Engineer: The target is 5-carboxymethyl-2-hydroxymuconate isomerase from Lactonifactor: MTVTERYIILFTCIEDQAFGVQEAEMFWRIAADEVYENTGVYISAMICEHKLICGEMLGCKMDERCVQIVCVRNPSEFHSREVYFELLKRILVKVKKQMKNPKAAFTAEQIEFTYFNSVNETDTL

The starting nanobody, numbered sequentially, is: QVQLQESGGGLVQAGGSLRLSCAASGSISSNFFMGWYRQAPGKQRELVAVIALGFIFYADSVKGRFTISRDNAKNTVYLQMDSLRPEDTAVYYCNAERAGGNARQYWGQGTQVTVSS

Backbone model:
Amino acid sequence: MTVTERYIILFTCIEDQAFGVQEAEMFWRIAADEVYENTGVYISAMICEHKLICGEMLGCKMDERCVQIVCVRNPSEFHSREVYFELLKRILVKVKKQMKNPKAAFTAEQIEFTYFNSVNETDTL
Amino acid sequence: QVQLQESGGGLVQAGGSLRLSCAASGSISSNFFMGWYRQAPGKQRELVAVIALGFIFYADSVKGRFTISRDNAKNTVYLQMDSLRPEDTAVYYCNAERAGGNARQYWGQGTQVTVSS
């Protein structure tokens, strides 16, 4: 087990309701490809949709969609936490702008990480 | 295999300048992240600056005072340190990291920078 970081990004209050997970995926691919061409590092992401449940008395719209993006730094692909985070921020700035600057929450957490190859390995946890 | 050798450290008065050099021997390509970390006594090693193709980063504490550059023909990375402060006193380490699977880091042995008031 190796200690690494998991980053969770939530985009909420997306002005154009036509923007959802499909659009976020396309914008992410474009930005991540650009970073890869410039640096050789590809920042992978998992993307899904959530409904935000937040009371209207707090200024929220009922049943507003949000997009969640999850990134985990694979330490065997890149060692520097600080450099990885800067590349991630560059991608996020571009994606947020393309989605018309929705509100964003950004969280980071420390996790234990193990990678299992899909081919011919018997790994022990 | 890559070996890294730092030079250019020394004693300087506050407000002065130093230029660090890191010469790499072995196979270094333009897709390596090369940079500088520093470690002051009793503190953890911290990233100072890093350069790669199409990417430069500086720690907030050195922005506007330090400049990283790279000469690929000489396999050498430089750190120009201007407006030095006593808190810049540390051992400065050169680092190289290749991006991609089975990433490896390489470290120099370090060069002392001492900034007197």

Analyst: All structures and binding effects here are predicted from model-generated interfaces, not measured.

Engineer: The binder's Phe33, in CDR1, rests against target Thr39, Val41, Phe78, Val83 and Leu87. Does p.Phe33Gln make the binder less effective?

Analyst: Yes, it is predicted to be less effective. No reliable pose emerges, but a polar amide probably suits this largely hydrophobic patch poorly. The starting design remains the parent, the best so far.

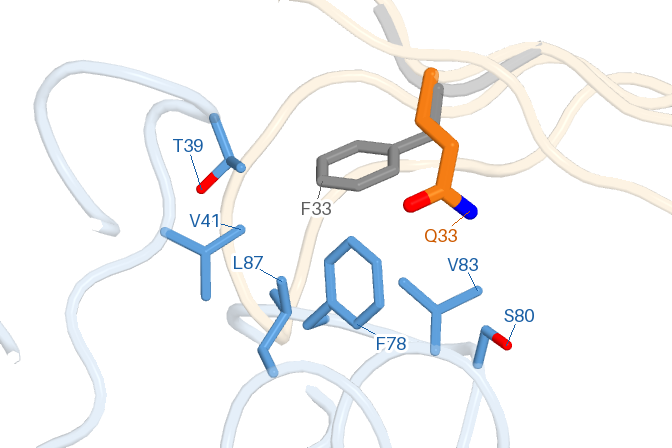
The p.Phe33Gln variant is overlaid on the parent's pose near target Thr39, Phe78 and Val83, with the old side chain gray, the new orange and target residues blue. The close-ups each come from a single predicted structure, whose polar contacts are dashed; the discussion ignores those that don't recur across predictions.

Engineer: Besides Phe33, the binder has CDR2's Phe55 against target Thr39, Leu87 and Arg90. What happens to affinity with p.Phe33Ser + p.Phe55Met?

Analyst: Predicted affinity falls sharply, and the model cannot place the variant confidently. Removing two rings from neighboring nonpolar surfaces may cost too much packing, though their shares are unknown.

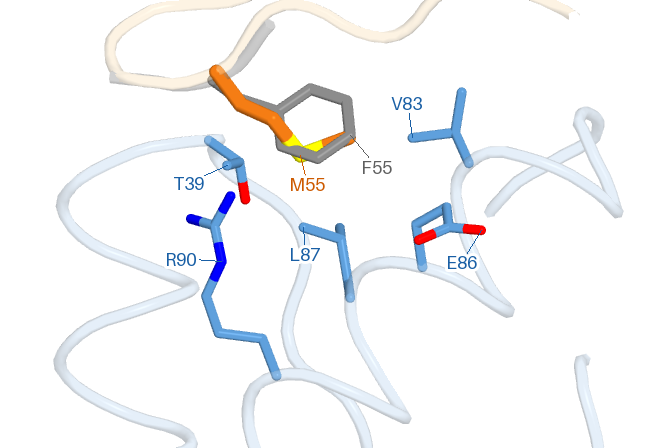
The p.Phe55Met swap is shown with target Thr39, Leu87 and Arg90.

Engineer: Glu97, in the binder's CDR3, lies against target Phe78 and His79 and hydrogen-bonds to the backbone of His79 and Ser80. Should I expect p.Phe55Gly + p.Glu97Val to boost binding?

Analyst: No, expect a steep decline, with no dependable pose. Glycine offers nothing to replace the ring, and valine's side chain cannot accept hydrogen bonds, so either could be responsible.

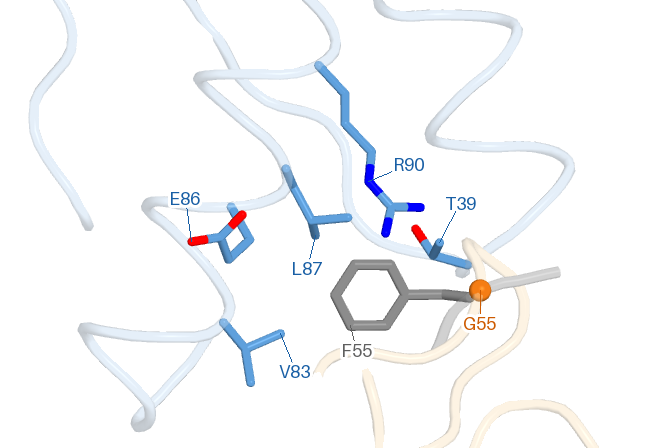
The p.Phe55Gly swap is overlaid on the parent's pose beside target Thr39, Leu87 and Arg90.

Engineer: What's the binding outcome of p.Phe33Pro + p.Gly101Ala? Phe33 covers that hydrophobic patch, while CDR3's Gly101 only grazes target Ser76 and Glu77.

Analyst: A predicted improvement, making this the new parent. Pro33 keeps only Thr39 and Phe78, and Ala101 brushes Ser76. However, binder Ala52 now meets target Thr39, and binder Leu53 packs against target Asn38 with a backbone hydrogen bond. A compact, nonpolar proline may let CDR2 settle closer, although Ala101 could also contribute.

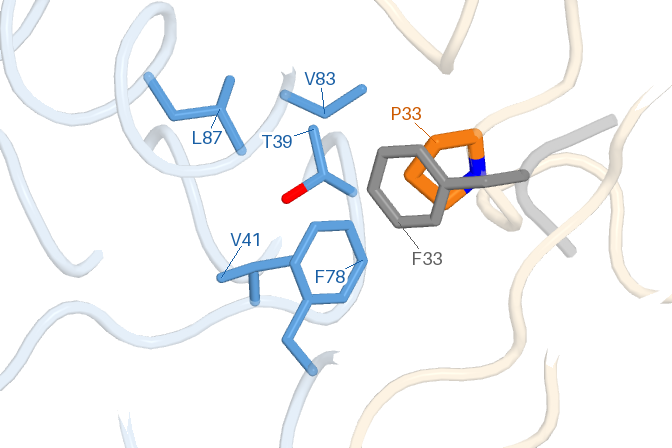
The p.Phe33Pro swap is shown with target Thr39, Val41 and Phe78.

Engineer: Binder Glu97 now also bonds to target His79's side chain, and binder Gly100 shares a backbone hydrogen bond with target Glu77. Claim: p.Glu97Gln + p.Gly100His binds about as well as the parent. True or false?

Analyst: False; it is predicted to bind far worse, and its placement is uncertain. Glutamine keeps the shape but loses the charge, while histidine may crowd the backbone contact.

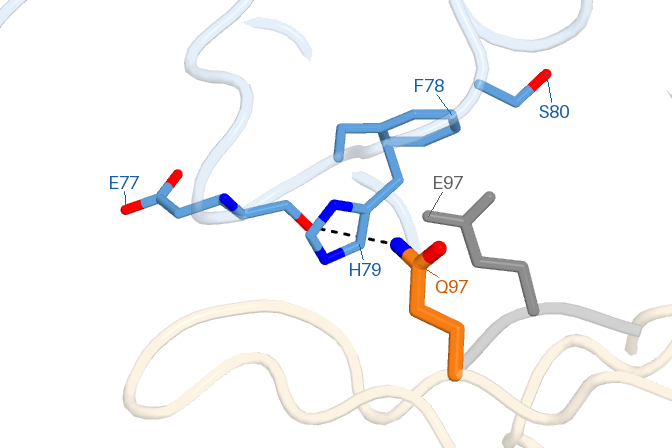
The p.Glu97Gln swap is shown with target Phe78, His79 and Ser80.

Engineer: Ala99, in CDR3, touches target Val41 and Phe78. Does p.Ala99Pro render the binder less effective?

Analyst: No, the prediction says more effective, so it joins the parent. Pro99 keeps both contacts and adds target Gly40, which binder Phe32 now reaches too. The ring probably adds nonpolar surface while holding CDR3 in a suitable shape.

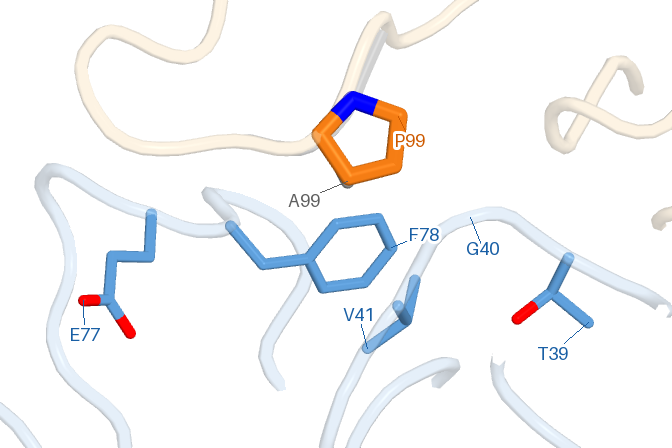
The p.Ala99Pro swap is shown with target Gly40, Val41 and Phe78.

Engineer: CDR2's Phe57 leans on target Glu86, and binder Glu97 still holds the His79–Ser80 stretch. What happens to affinity with p.Phe57His + p.Glu97Trp?

Analyst: Computed affinity drops steeply, without a trustworthy pose. Tryptophan cannot replace the carboxylate's hydrogen bonds, a plausible cause, but the more polar ring at 57 may matter too.

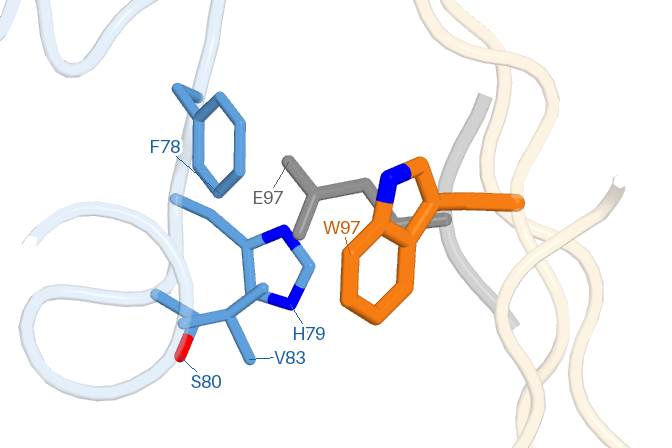
The p.Glu97Trp swap is shown with target Phe78, His79 and Ser80.

Engineer: Binder Leu53 and Gly100 bond through their backbones to target Asn38 and Glu77, respectively. Should I expect a boost from p.Leu53Val + p.Gly100Val?

Analyst: No, a large decline is predicted, with no convincing pose. Valine branches close to the backbone and could distort either loop where it meets the target.

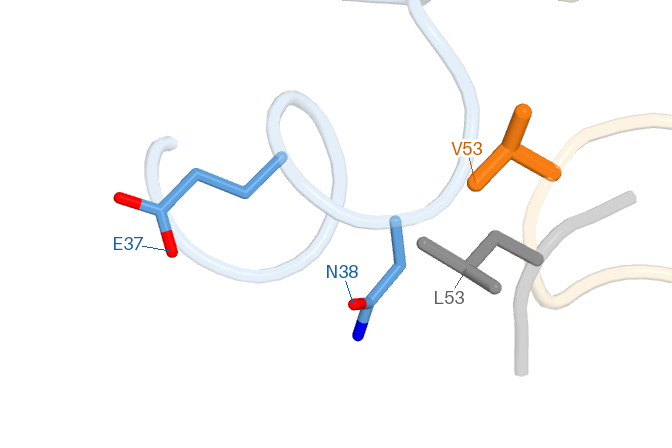
The p.Leu53Val swap is shown with target Glu37 and Asn38.

Engineer: What's the outcome of p.Phe55Trp + p.Pro99Tyr? In this parent, Phe55 contacts target Glu86, Leu87 and Arg90, and Pro99 contacts Gly40, Val41 and Phe78.

Analyst: A large reduction in predicted binding. Trp55 reaches Thr39, Val83, Leu87 and Arg90, Tyr99 keeps Val41 and Phe78, and binder Gly54 gains a backbone bond to target Asn38. But CDR1 loses contacts with target Glu37, Gly40 and Phe78, suggesting that the added bulk pushes it away.

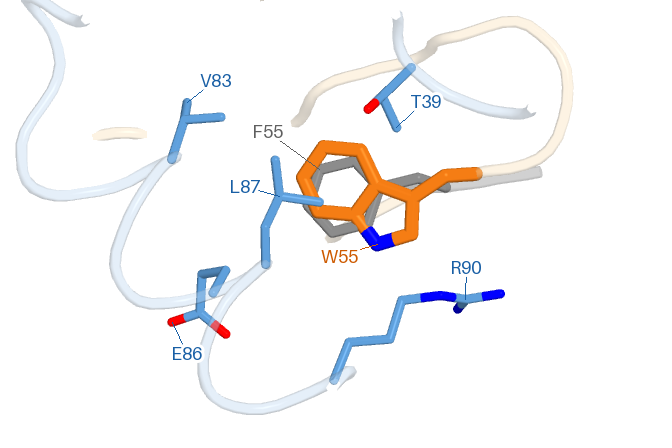
The p.Phe55Trp swap is shown with target Val83, Leu87 and Arg90.

Engineer: Binder Phe32 touches target Gly40, and Leu53 holds target Asn38. Claim: p.Phe32Leu + p.Leu53Phe binds about as well as the parent. True or false?

Analyst: False; modelled binding is worse. Leu32 makes no lasting contact. Phe53 leaves Asn38 for Thr39, Val83 and Leu87, with a backbone bond to Arg90, while binder Asn31 and Pro33 lose their contacts. The binder seems to shift, gaining CDR2 packing at CDR1's expense.

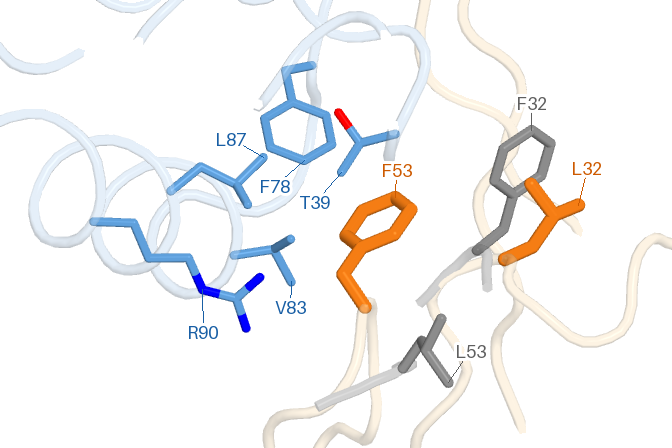
The p.Phe32Leu + p.Leu53Phe swaps are shown near target Thr39, Val83 and Leu87, with the parent overlaid on the new pose.

Engineer: CDR1's Asn31 hydrogen-bonds to target Glu37's backbone, and CDR2's Ile56 hardly reaches target Arg90. Does p.Asn31Asp + p.Ile56Phe make the binder less effective?

Analyst: Yes, much less effective in the predictions. Phe56 makes a backbone bond to Arg90, but Asp31 merely skims Asn38, Thr39 and Gly40, and binder Phe32 leaves Gly40. Aspartate lacks asparagine's donor group and may be repelled near Glu37, though its effect is not isolated.

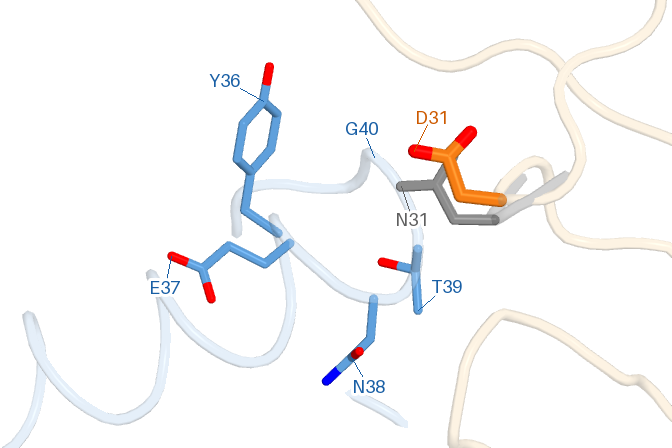
The p.Asn31Asp swap is shown with target Glu37, Asn38 and Thr39.

Engineer: Binder Pro33 sits on target Thr39 and Phe78, with Glu97 bonded to His79 and Ser80. What happens to affinity with p.Pro33Ile + p.Glu97Trp?

Analyst: It falls a long way in the model. Ile33 only grazes Val41, and Trp97 touches Phe78 and His79 without hydrogen bonds. CDR2 gains some packing, but binder Asn31 and Phe32 disengage, and framework Tyr37 loses its bond to target Ser80. Nonpolar contact apparently cannot replace that polar network.

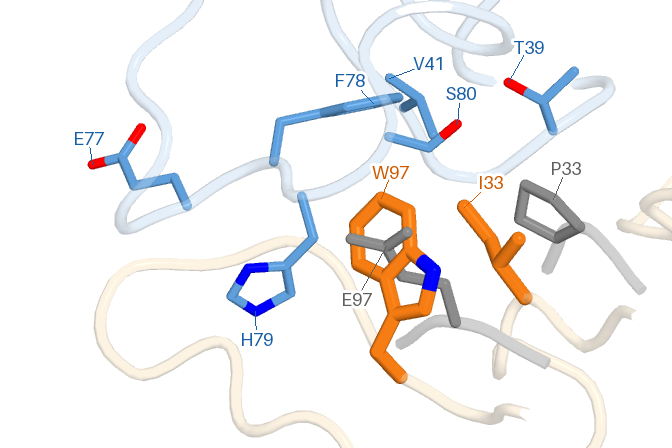
The p.Pro33Ile + p.Glu97Trp swaps are shown with target Val41, Phe78 and His79.

Engineer: Binder Asn31 bonds to target Glu37, while CDR3's Ala103 touches target Glu77 and pairs backbones with Ser76. Should I expect p.Asn31Gly + p.Ala103Ser to boost binding?

Analyst: No, expect a decline. Ser103 keeps its contacts and adds hydrogen bonds to Ser76 and His79, while Gly31 loses the Glu37 bond. That loss may dominate, or the new bonds may simply replace bonds to water.

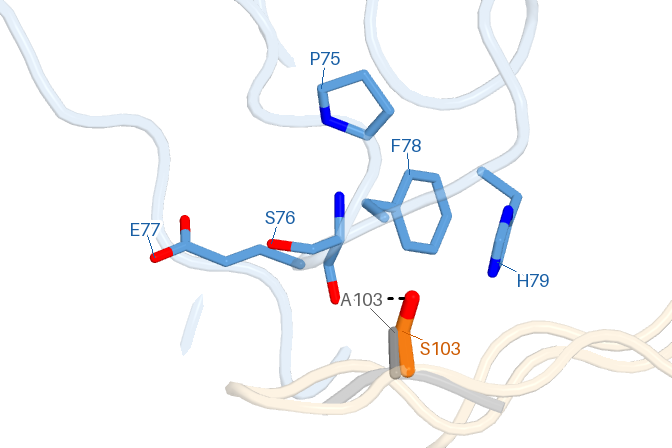
The p.Ala103Ser swap is shown with target Ser76, Glu77 and His79.

Engineer: What's the outcome of p.Asn31His + p.Pro99Thr, changing the binder residues that hold target Glu37 and the Gly40, Val41 and Phe78 patch?

Analyst: A large predicted reduction, with no settled pose. Histidine may miss asparagine's bonding geometry, and threonine is more polar and less constrained than proline.

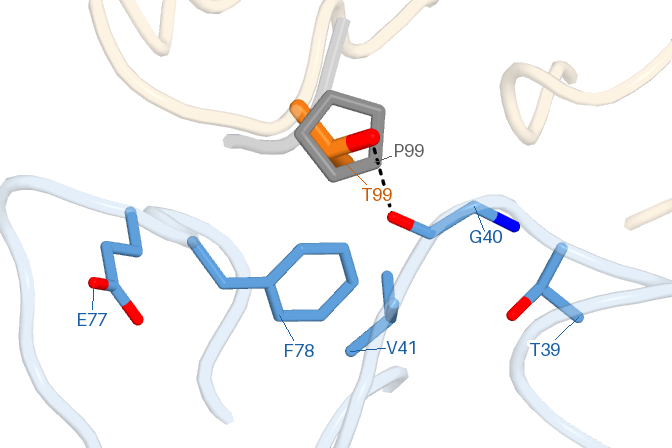
The p.Pro99Thr swap is shown with target Gly40, Val41 and Phe78.

Engineer: Binder Gly100 pairs backbones with target Glu77. Claim: p.Gly100Ser alone leaves binding about equal. True or false?

Analyst: False; the variant is predicted to bind worse. Ser100 loses that bond and only brushes Ser76 and Glu77. The turn probably needs glycine's small size or backbone freedom, which also fits the histidine and valine variants.

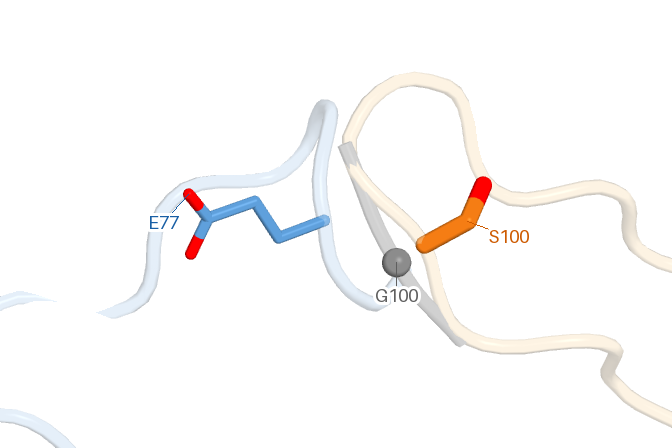
The p.Gly100Ser swap is shown with target Glu77.

Engineer: Gln105, in CDR3, rests on target His79. Does p.Gln105Ile render the binder less effective?

Analyst: No; it is predicted to be about equally effective, and the parent keeps glutamine. Ile105 touches the same histidine, so this contact seems not to need an amide.

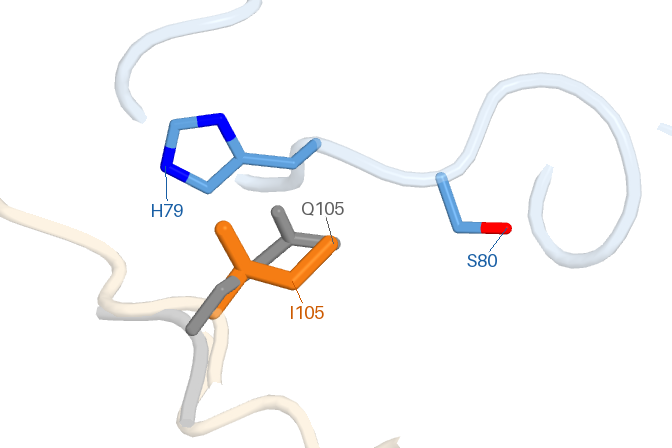
The p.Gln105Ile swap is shown with target His79 and Ser80.

Engineer: With binder Asn31 on target Glu37, and Pro99 on Gly40, Val41 and Phe78, what happens to affinity with p.Asn31Leu + p.Pro99Gly?

Analyst: Predicted affinity falls sharply, and the pose is unresolved. Leucine's side chain cannot donate a hydrogen bond, and glycine gives up proline's packing and stiffness. Either could explain it.

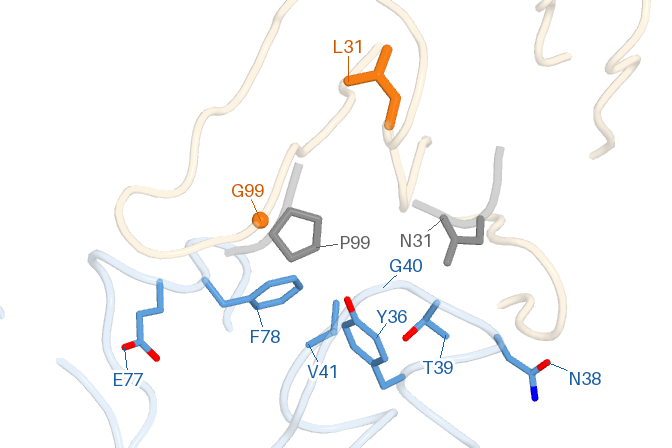
The p.Asn31Leu + p.Pro99Gly swaps are shown with target Asn38, Gly40, Val41 and Phe78.

Engineer: CDR2's Gly54 has no stable target contact, and Phe57 leans on target Glu86. Should I expect p.Gly54Lys + p.Phe57Leu to boost binding?

Analyst: Yes, a boost is predicted, and both swaps enter the parent. Lys54 packs against target Asn38, Leu57 touches Val83 and Glu86, and binder Phe55 also reaches Val83. Binder Pro33 loses target Thr39, and framework Leu47 loses target Glu82. CDR2 may fit more snugly against both helices, but neither swap can take sole credit.

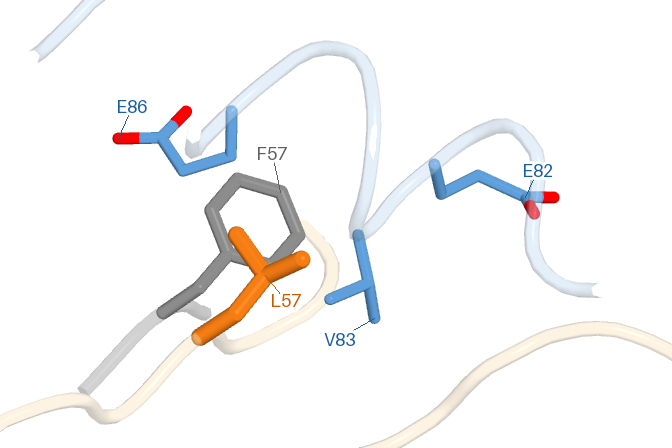
The p.Phe57Leu swap is shown with target Glu82, Val83 and Glu86.

Engineer: Which design comes out best overall?

Analyst: That one, carrying p.Phe33Pro + p.Gly54Lys + p.Phe57Leu + p.Ala99Pro + p.Gly101Ala. It is predicted to bind far better than the start, with moderate confidence in the interface. Its sequence is: QVQLQESGGGLVQAGGSLRLSCAASGSISSNFPMGWYRQAPGKQRELVAVIALKFILYADSVKGRFTISRDNAKNTVYLQMDSLRPEDTAVYYCNAERPGANARQYWGQGTQVTVSS

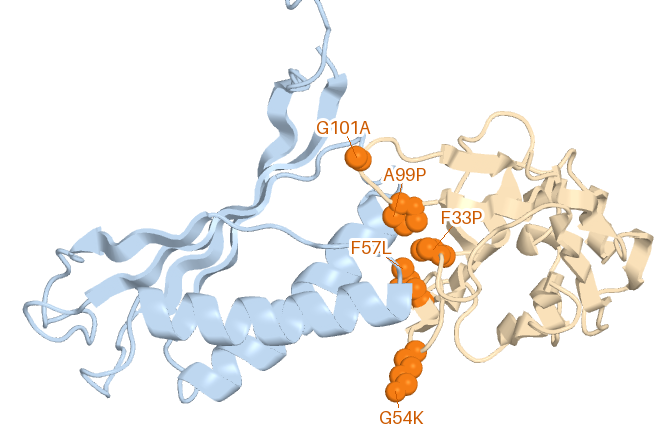
The final complex has the target pale blue, the binder pale orange and side chains differing from the start as orange spheres.

Engineer: What does this target want from a binder?

Analyst: The predictions favor compact nonpolar packing flanked by well-placed hydrogen bonds. On the binder, Pro33 and Pro99 meet target Phe78, with Pro99 also covering Gly40 and Val41. Phe55 and Leu57 cover the helix around target Val83 and Glu86, and Phe55 extends to Leu87 and Arg90.

At the target's Ser76–Ser80 loop, they favor a carboxylate at binder 97, glycine at 100 and a backbone bond from Ala103, while 105 accepts glutamine or isoleucine. At target Glu37 and Asn38, they favor the binder's donor Asn31, with Leu53 and Lys54 packing alongside.

They argue against polar side chains at 33, replacing Gly100, and larger rings at 53, 55 or 99 that may displace CDR1. The clearest single-swap evidence concerns 33, 99, 100 and 105; the other preferences, including Asn31 and Glu97, rest on paired swaps or contacts alone and are less certain.